A nanobody against the sulfur carrier protein ThiS

A helical leucine stood out in this site on bacterial ThiS, with side chains from all three CDRs of the starting nanobody gathered around it.

Target: MNVLINGKTEALPENTTLTALLTLYDRPVKTVVMERNGQIVPMRDFDKTVLSDGDQIEIVHFVGGG

Starting nanobody: QVQLQESGGGLVQAGGSLRLSCAASGNISSNYLRGWYRQAPGKEREFVAGIKISGSTAYADSVKGRFTISRDNAKNTVYLQMNSLKPEDTAVYYCAVLELTSSGSPRIKTYWGQGTQVTVSS

Folding the sequences together gives this model.
């Protein structure tokens, strides 16, 4: 499936989760805000947020202390 | 090129355990996620679990607390320990490697194994 991640098209296996995507990018869940199709996804929902073809994902990275 | 070989599937009663293995051959870059997807009859393939070389892991909500992914770097192998198996876990389990390349579009490249059948009887 094709998803838009921070403005760039990526090809992912079908029904990949947000947690899998963040893990691939080595992004600790506590350092990001995730938006899916304009809606913030709470950290507790990452494991159960299954991506679909055409989803628009925004990953906003916050670096605390350094 | 990366080649993947699954093993460890089979028939097990509900509540039982199985351990799947996925051996990789060829060179794997350091920037990848190794893991498992599964496809039940009449359903789409879905993510199950993944692990990075750093040791970071991801699990689908439906298997969290029951499945554990691990790796043996010396054998270039990842394992999926499946405990407390349920009939709904019946599927073909596919080993996968998601490689994040430094350039290209798309930057994510996926490699698949051939699949191993897991059947959980009630």
């Amino acid at each position: 499936m094709n998803v838009l991640i921070n403005g760039k098209t990526e090809a992912l296996p079908e029904n990949t989760t947000l947690t899998a995507l963040l893990t691939l990018y080595d992004r600790p869940v506590k350092t990001v805000v995730m938006e899916r199709n304009g809606q913030i996804v709470p950290m507790r929902d990452f494991d159960k947020t299954v991506l679909s073809d055409g989803d628009q994902i925004e990953i906003v990275h916050f670096v605390g202390g350094g | 090129q990366v080649q993947l070989q699954e093993s460890g599937g089979g028939l097990v009663q509900a509540g039982g355990s199985l351990r799947l293995s996925c051996a990789a051959s060829g060179n794997i870059s350091s920037n990848y996620l190794r893991g498992w997807y599964r496809q039940a009859p009449g359903k789409e393939r879905e993510f199950v679990a993944g692990i990075k070389i750093s040791g970071s892991t991801a699990y689908a909500d439906s298997v969290k607390g029951r499945f554990t992914i691990s790796r043996d770097n010396a054998k270039n192998t990842v394992y999926l320990q499946m405990n407390s198996l349920k009939p709904e876990d019946t599927a073909v389990y596919y080993c996968a490697v998601l490689e994040l390349t430094s350039s290209g579009s798309p930057r994510i490249k996926t490699y698949w194994g051939q699949g191993t059948q897991v059947t959980v009887s009630s």

That residue was target Leu24 (numbering is sequential along each chain, without an antibody scheme). Every structure and effect on binding here was computed, and none was measured. Each candidate changed three binder residues in the parent sequence, meaning the best design so far.

1. Lys52 to Met, Pro106 to His and Thr110 to Val came first. Lys52, in CDR2, lay against target Thr23 and Leu24 and formed a salt bridge with Asp26. In CDR3, Pro106 met target Glu10 and Ala11, and Thr110 met Pro13. The candidate came out far behind in the prediction, with no reliable placement, perhaps because methionine cannot pair with aspartate.

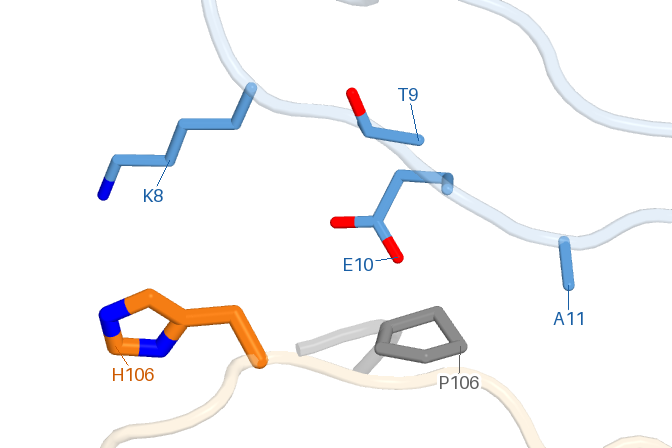
Pro106 to His near target Lys8, Thr9, Glu10 and Ala11, with the old side chain gray, the new one orange and the target blue. Only one of the repeated predictions is pictured each time, with dashes for its possible hydrogen bonds; some don't hold up in repeat predictions, and the text doesn't count them.

2. Tyr32 to Asn in CDR1 accompanied Leu100 to Arg and Ser102 to Ile in CDR3. Tyr32 grazed target Leu24, Leu100 covered Leu24 and Tyr25, and Ser102 had no steady partner. This was predicted to bind better and became the parent sequence. Those contacts persisted, arginine's long stem plausibly standing in for leucine, while binder Arg107 lost its salt bridge to target Glu10. The contacts left the gain unexplained.

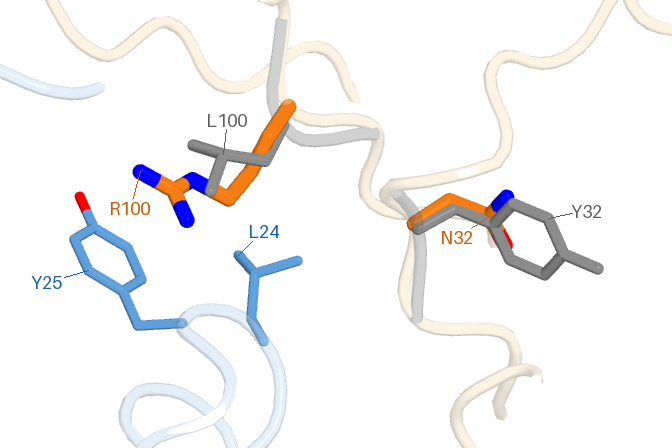
Leu100 to Arg and Tyr32 to Asn beside target Leu24 and Tyr25.

3. Gly104 to Gln, Pro106 to Ser and Ile108 to Met altered CDR3. Only Ile108 was firmly engaged, touching target Glu10, Leu12 and Leu24, with a backbone hydrogen bond to Glu10. Predicted binding was far worse, and the pose uncertain. Flexible methionine may have fitted less well than branched isoleucine.

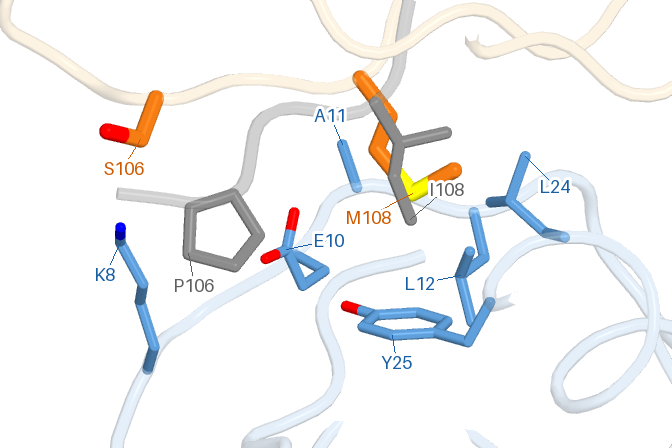
Ile108 to Met and Pro106 to Ser near target Glu10, Leu12 and Leu24.

4. Ile102 to Ser, Ser105 to Asp and Pro106 to Ser changed loop residues of which only the proline brushed the target, at Lys8 and Glu10. The prediction was about level, and the parent sequence stayed. Asp105 grazed target Lys8 and Ser106 grazed Glu10, suggesting a peripheral, tolerant stretch.

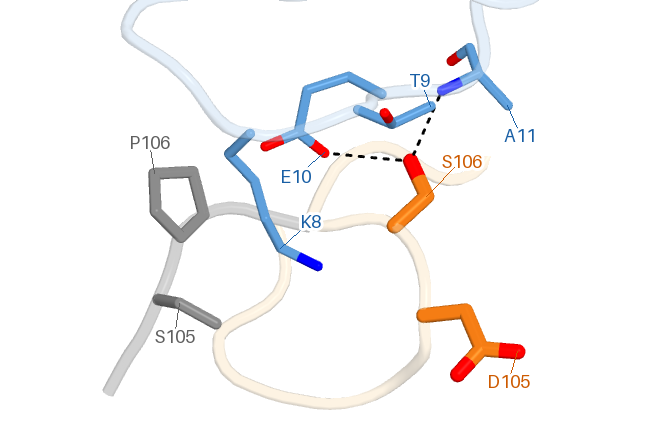
Pro106 to Ser and Ser105 to Asp near target Lys8 and Glu10.

5. Arg34 to Met, Ile53 to Arg and Thr101 to Asn changed one residue per CDR, none in steady target contact. The candidate came out ahead in the prediction and became the parent sequence. The new residues also lacked steady contacts, so any effect was presumably indirect. Binder Arg107 regained its salt bridge to target Glu10, while Ile108 lost its hydrogen bond there, and Leu33 and Ala58 lost target Ala20 and Thr23, respectively.

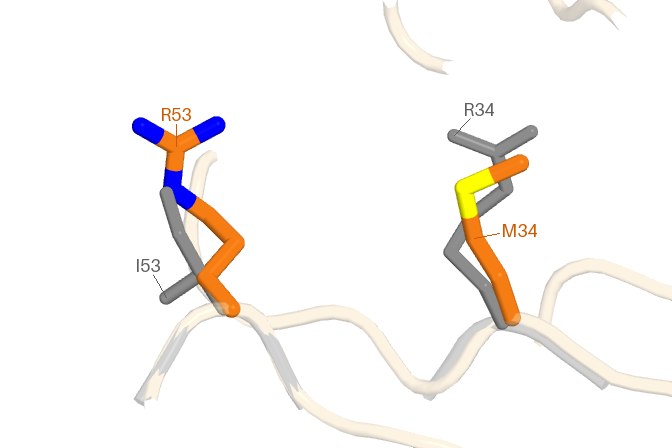
Arg34 to Met and Ile53 to Arg, with no target residue close enough to draw.

6. Leu33 to Asp (CDR1), Ala58 to Lys (CDR2) and Leu98 to Lys (CDR3) came next. On the target, Leu33 touched Thr23 and Leu24, Ala58 touched Thr19 and Ala20, and Leu98 spanned Pro13 and Leu24. Binding was predicted to be far worse, without a dependable pose. Burying charges on this largely nonpolar patch was probably costly.

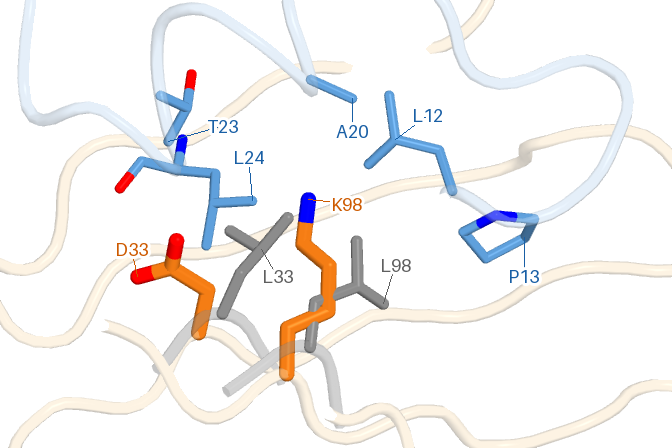
Leu98 to Lys and Leu33 to Asp near target Pro13, Thr23 and Leu24.

7. Lys52 to Glu, Leu98 to Asp and Thr110 to Gln replaced the partner of target Asp26 and two residues resting on target Pro13. This fell far behind in the prediction and could not be placed reliably. Glu52 would likely repel Asp26, and Asp98 would bring charge into a hydrophobic contact.

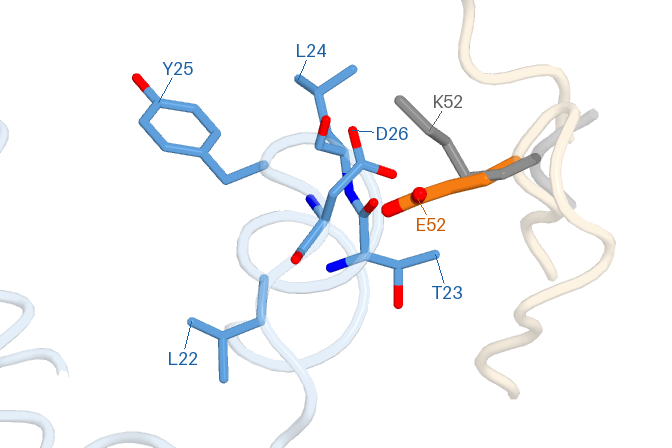
Lys52 to Glu near target Thr23, Leu24 and Asp26.

8. Ser56 to Gly, Ala58 to Arg and Tyr59 to Ser altered CDR2. Ala58 sat against target Thr19 and Ala20, while Ser56 and Tyr59 skimmed target Thr23 and Asp47. The candidate was predicted to bind far worse. No clear pose emerged, possibly because arginine was too long for alanine's space.

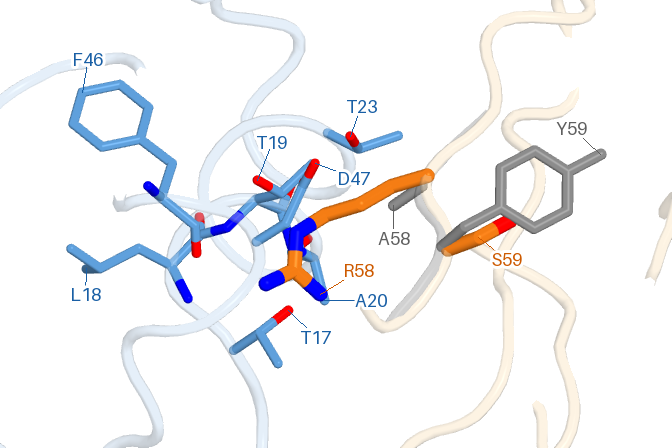
Ala58 to Arg and Tyr59 to Ser near target Thr19, Ala20 and Asp47.

9. Leu33 to Ile, Ser56 to Tyr and Arg100 to Lys involved residues facing target Thr23, Leu24 and Tyr25. The prediction put this far behind, with no settled binding mode. Tyrosine's bulk or isoleucine's branching near the backbone may have disturbed the fit against the helix.

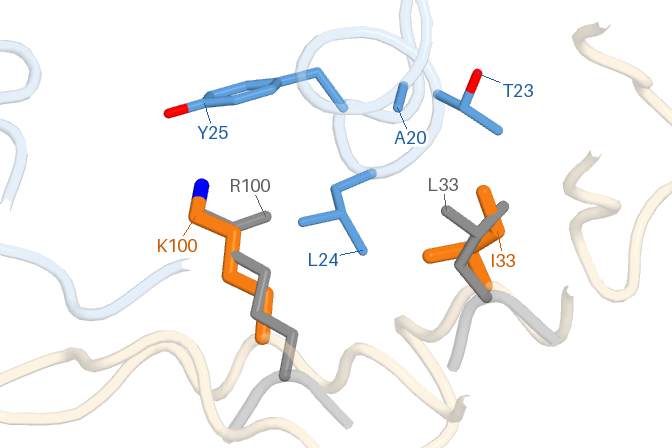
Leu33 to Ile and Arg100 to Lys beside target Thr23, Leu24 and Tyr25.

10. Lys52 to Thr, Leu98 to Tyr and Arg100 to Phe replaced three neighbors of target Leu24. Predicted binding was far worse, and placement unreliable. Threonine could not keep the salt bridge to target Asp26, and two rings may have crowded the site.

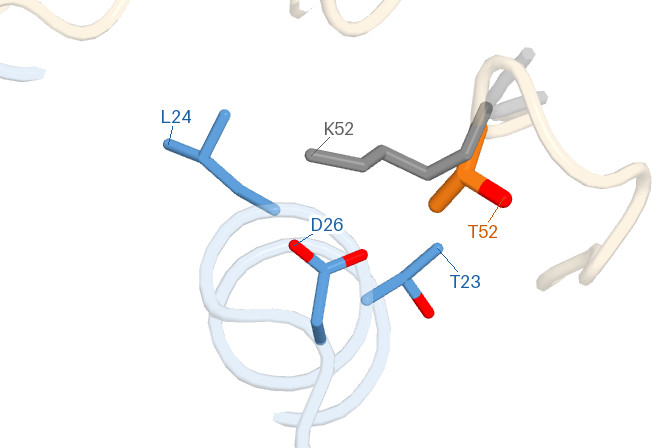
Lys52 to Thr near target Thr23, Leu24 and Asp26.

11. Ala58 to Pro, facing target Thr19 and Ala20, joined Arg107 to Gly and Ile108 to Thr. Arg107 had engaged target Lys8 and Glu10, and Ile108 had reached Glu10, Leu12 and Leu24. The candidate came out behind in the prediction. Pro58 added target Thr23, and Thr108 hydrogen-bonded to Glu10 but lost Leu24. That loss and the missing salt bridge probably outweighed the additions.

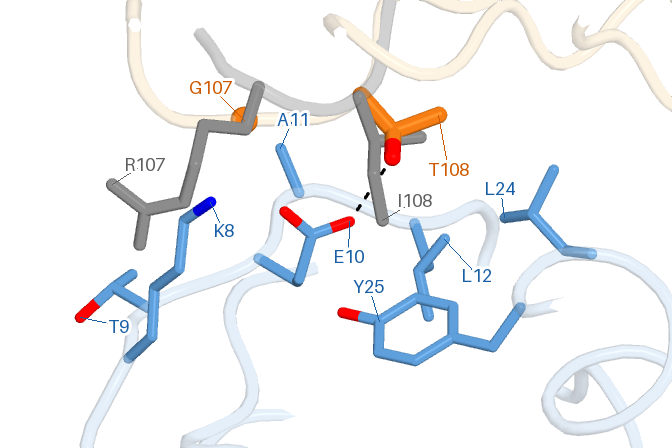
Ile108 to Thr and Arg107 to Gly near target Lys8, Glu10 and Leu12.

12. Asn31 to Asp, Arg107 to Asp and Ile108 to Arg changed a CDR1 residue grazing target Leu24 and Asp26, plus both main partners of target Glu10. This was predicted to bind far worse. Asp31 sat near the like-charged Asp26, Asp107 lost steady contact, and Arg108 only skimmed the surface. Binder Arg100 gained a salt bridge to Asp26 but also neared target Arg27, apparently compensating little.

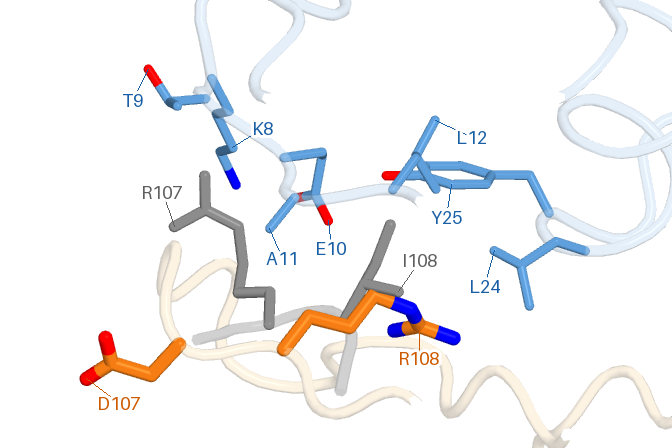
Ile108 to Arg and Arg107 to Asp near target Glu10, Leu12 and Leu24.

13. Leu33 to Val and Ala58 to Lys, both against the target helix, came with Arg107 to Asp, opposite target Glu10. The candidate landed far behind in the prediction, lacking a trustworthy pose. Charge reversal beside Glu10 and crowding at binder position 58 were both plausible causes.

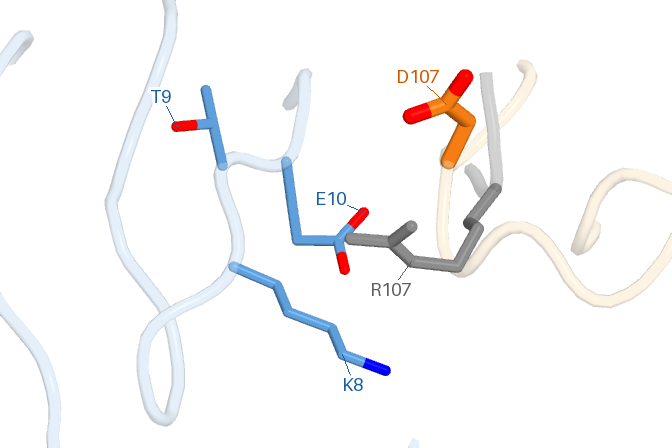
Arg107 to Asp near target Lys8, Thr9 and Glu10.

14. Ala58 to Ser, Leu98 to Gly and Ile108 to Leu changed a contact with target Thr19 and Ala20 and two with Leu24. Binding was predicted to be far worse. The pose was unresolved, but glycine likely left a hole over target Pro13 and Leu24.

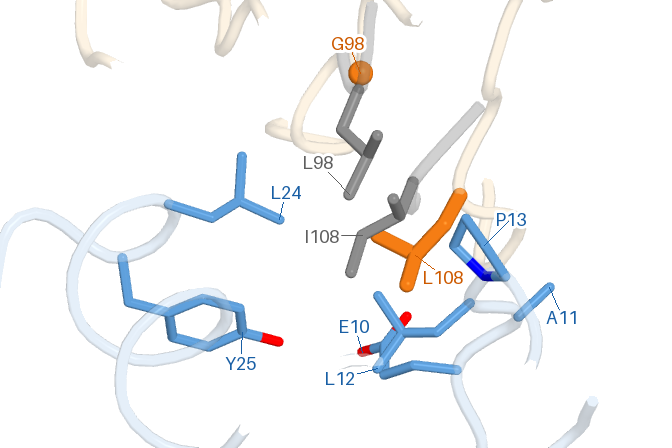
Ile108 to Leu and Leu98 to Gly near target Leu12, Pro13 and Leu24.

15. Arg53 to Ile, Glu99 to Asp and Arg100 to Pro included one steady contact residue, Arg100, which lay on target Leu24 and Tyr25. This came out behind in the prediction. Pro100 kept only Leu24 and nearby contacts shifted, suggesting that proline lacked reach or constrained the loop.

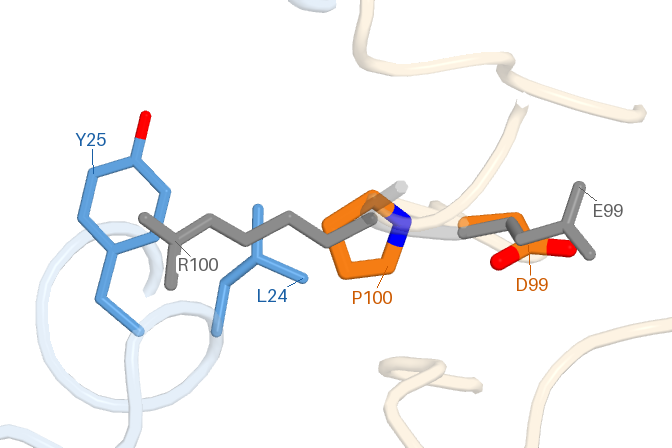
Arg100 to Pro and Glu99 to Asp beside target Leu24 and Tyr25.

16. Leu33 to Val, Tyr59 to Arg and Leu98 to Phe replaced two leucines on target Leu24 and a light contact with Asp47. Predicted binding was far worse, with no convincing placement. Shortening one leucine and enlarging the other may have spoiled the fit despite preserving hydrophobicity.

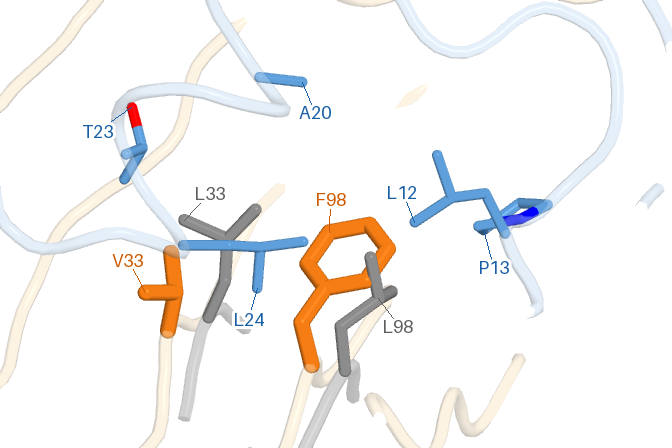
Leu98 to Phe and Leu33 to Val near target Pro13, Thr23 and Leu24.

17. Ala58 to Val, Tyr59 to Asp and Leu98 to Met affected contacts with the target's Thr19, Ala20, Asp47, Pro13 and Leu24. The candidate was predicted to bind worse. Met98 kept leucine's partners and Val58 added target Thr23, which binder Leu33 lost. Binder Asp59 had no steady contact and Asp61 no longer rested on target Asp47, possibly reflecting repulsion among the acids.

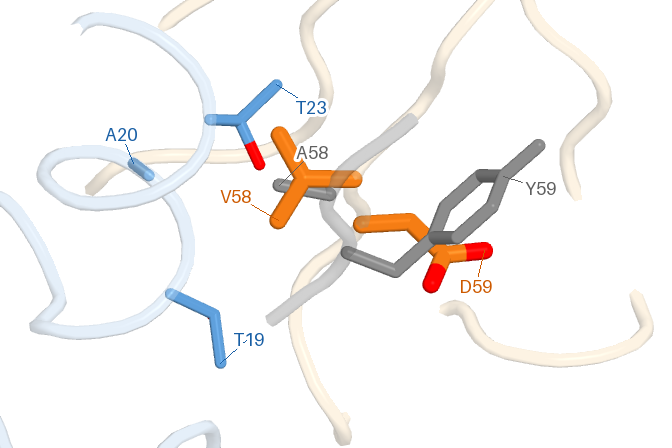
Ala58 to Val and Tyr59 to Asp near target Thr19, Ala20 and Thr23.

18. Leu33 to Ile, Tyr59 to Phe and Thr110 to Glu changed residues touching the target helix, Asp47 (lightly) and Pro13, respectively. The prediction placed this far behind, with an uncertain pose. Charge beside Pro13 may have hurt, as may Ile33, which candidate 9 shared.

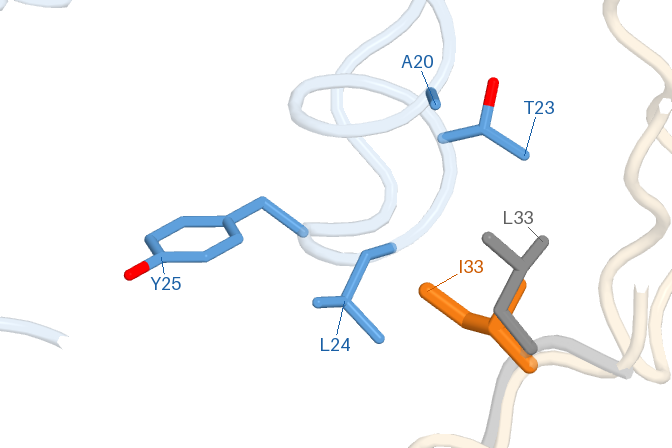
Leu33 to Ile near target Ala20, Thr23 and Leu24.

The best design was candidate 5, carrying Tyr32 to Asn, Arg34 to Met, Ile53 to Arg, Leu100 to Arg, Thr101 to Asn and Ser102 to Ile. It was predicted to bind far better than the start, with moderate confidence in its interface.

Final nanobody: QVQLQESGGGLVQAGGSLRLSCAASGNISSNNLMGWYRQAPGKEREFVAGIKRSGSTAYADSVKGRFTISRDNAKNTVYLQMNSLKPEDTAVYYCAVLERNISGSPRIKTYWGQGTQVTVSS

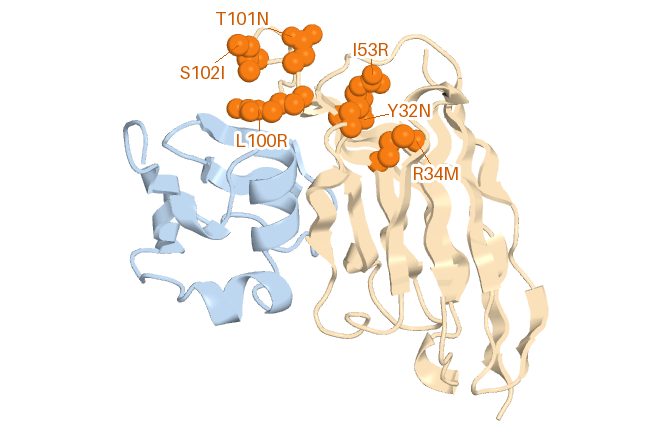
The final complex, with the target pale blue, the binder pale orange and side chains differing from the start as orange spheres.

Because changes came in threes, single-position preferences remained inferences. The predictions favored a fitted, mostly aliphatic surface over target Leu12, Pro13 and Leu24, supplied by binder Leu33, Leu98 and Ile108 and edged by Thr110. They also favored small Ala58, a side chain at position 100 long enough to reach target Tyr25, and positive Lys52 and Arg107 opposite target Asp26 and Glu10.

The framework, never varied, carried much of the rest: Tyr37 and Trp112 on target Pro13, Glu44 and Arg45 hydrogen-bonding to target Asn15, Phe47 on target Thr17 and Ala20, and Lys64 pairing with target Asp47. Predicted gains came from candidates that left the central contact residues largely intact. The predictions disfavored charges, rings or holes in the aliphatic cluster, long basic side chains at binder position 58, and acids facing the target's acids.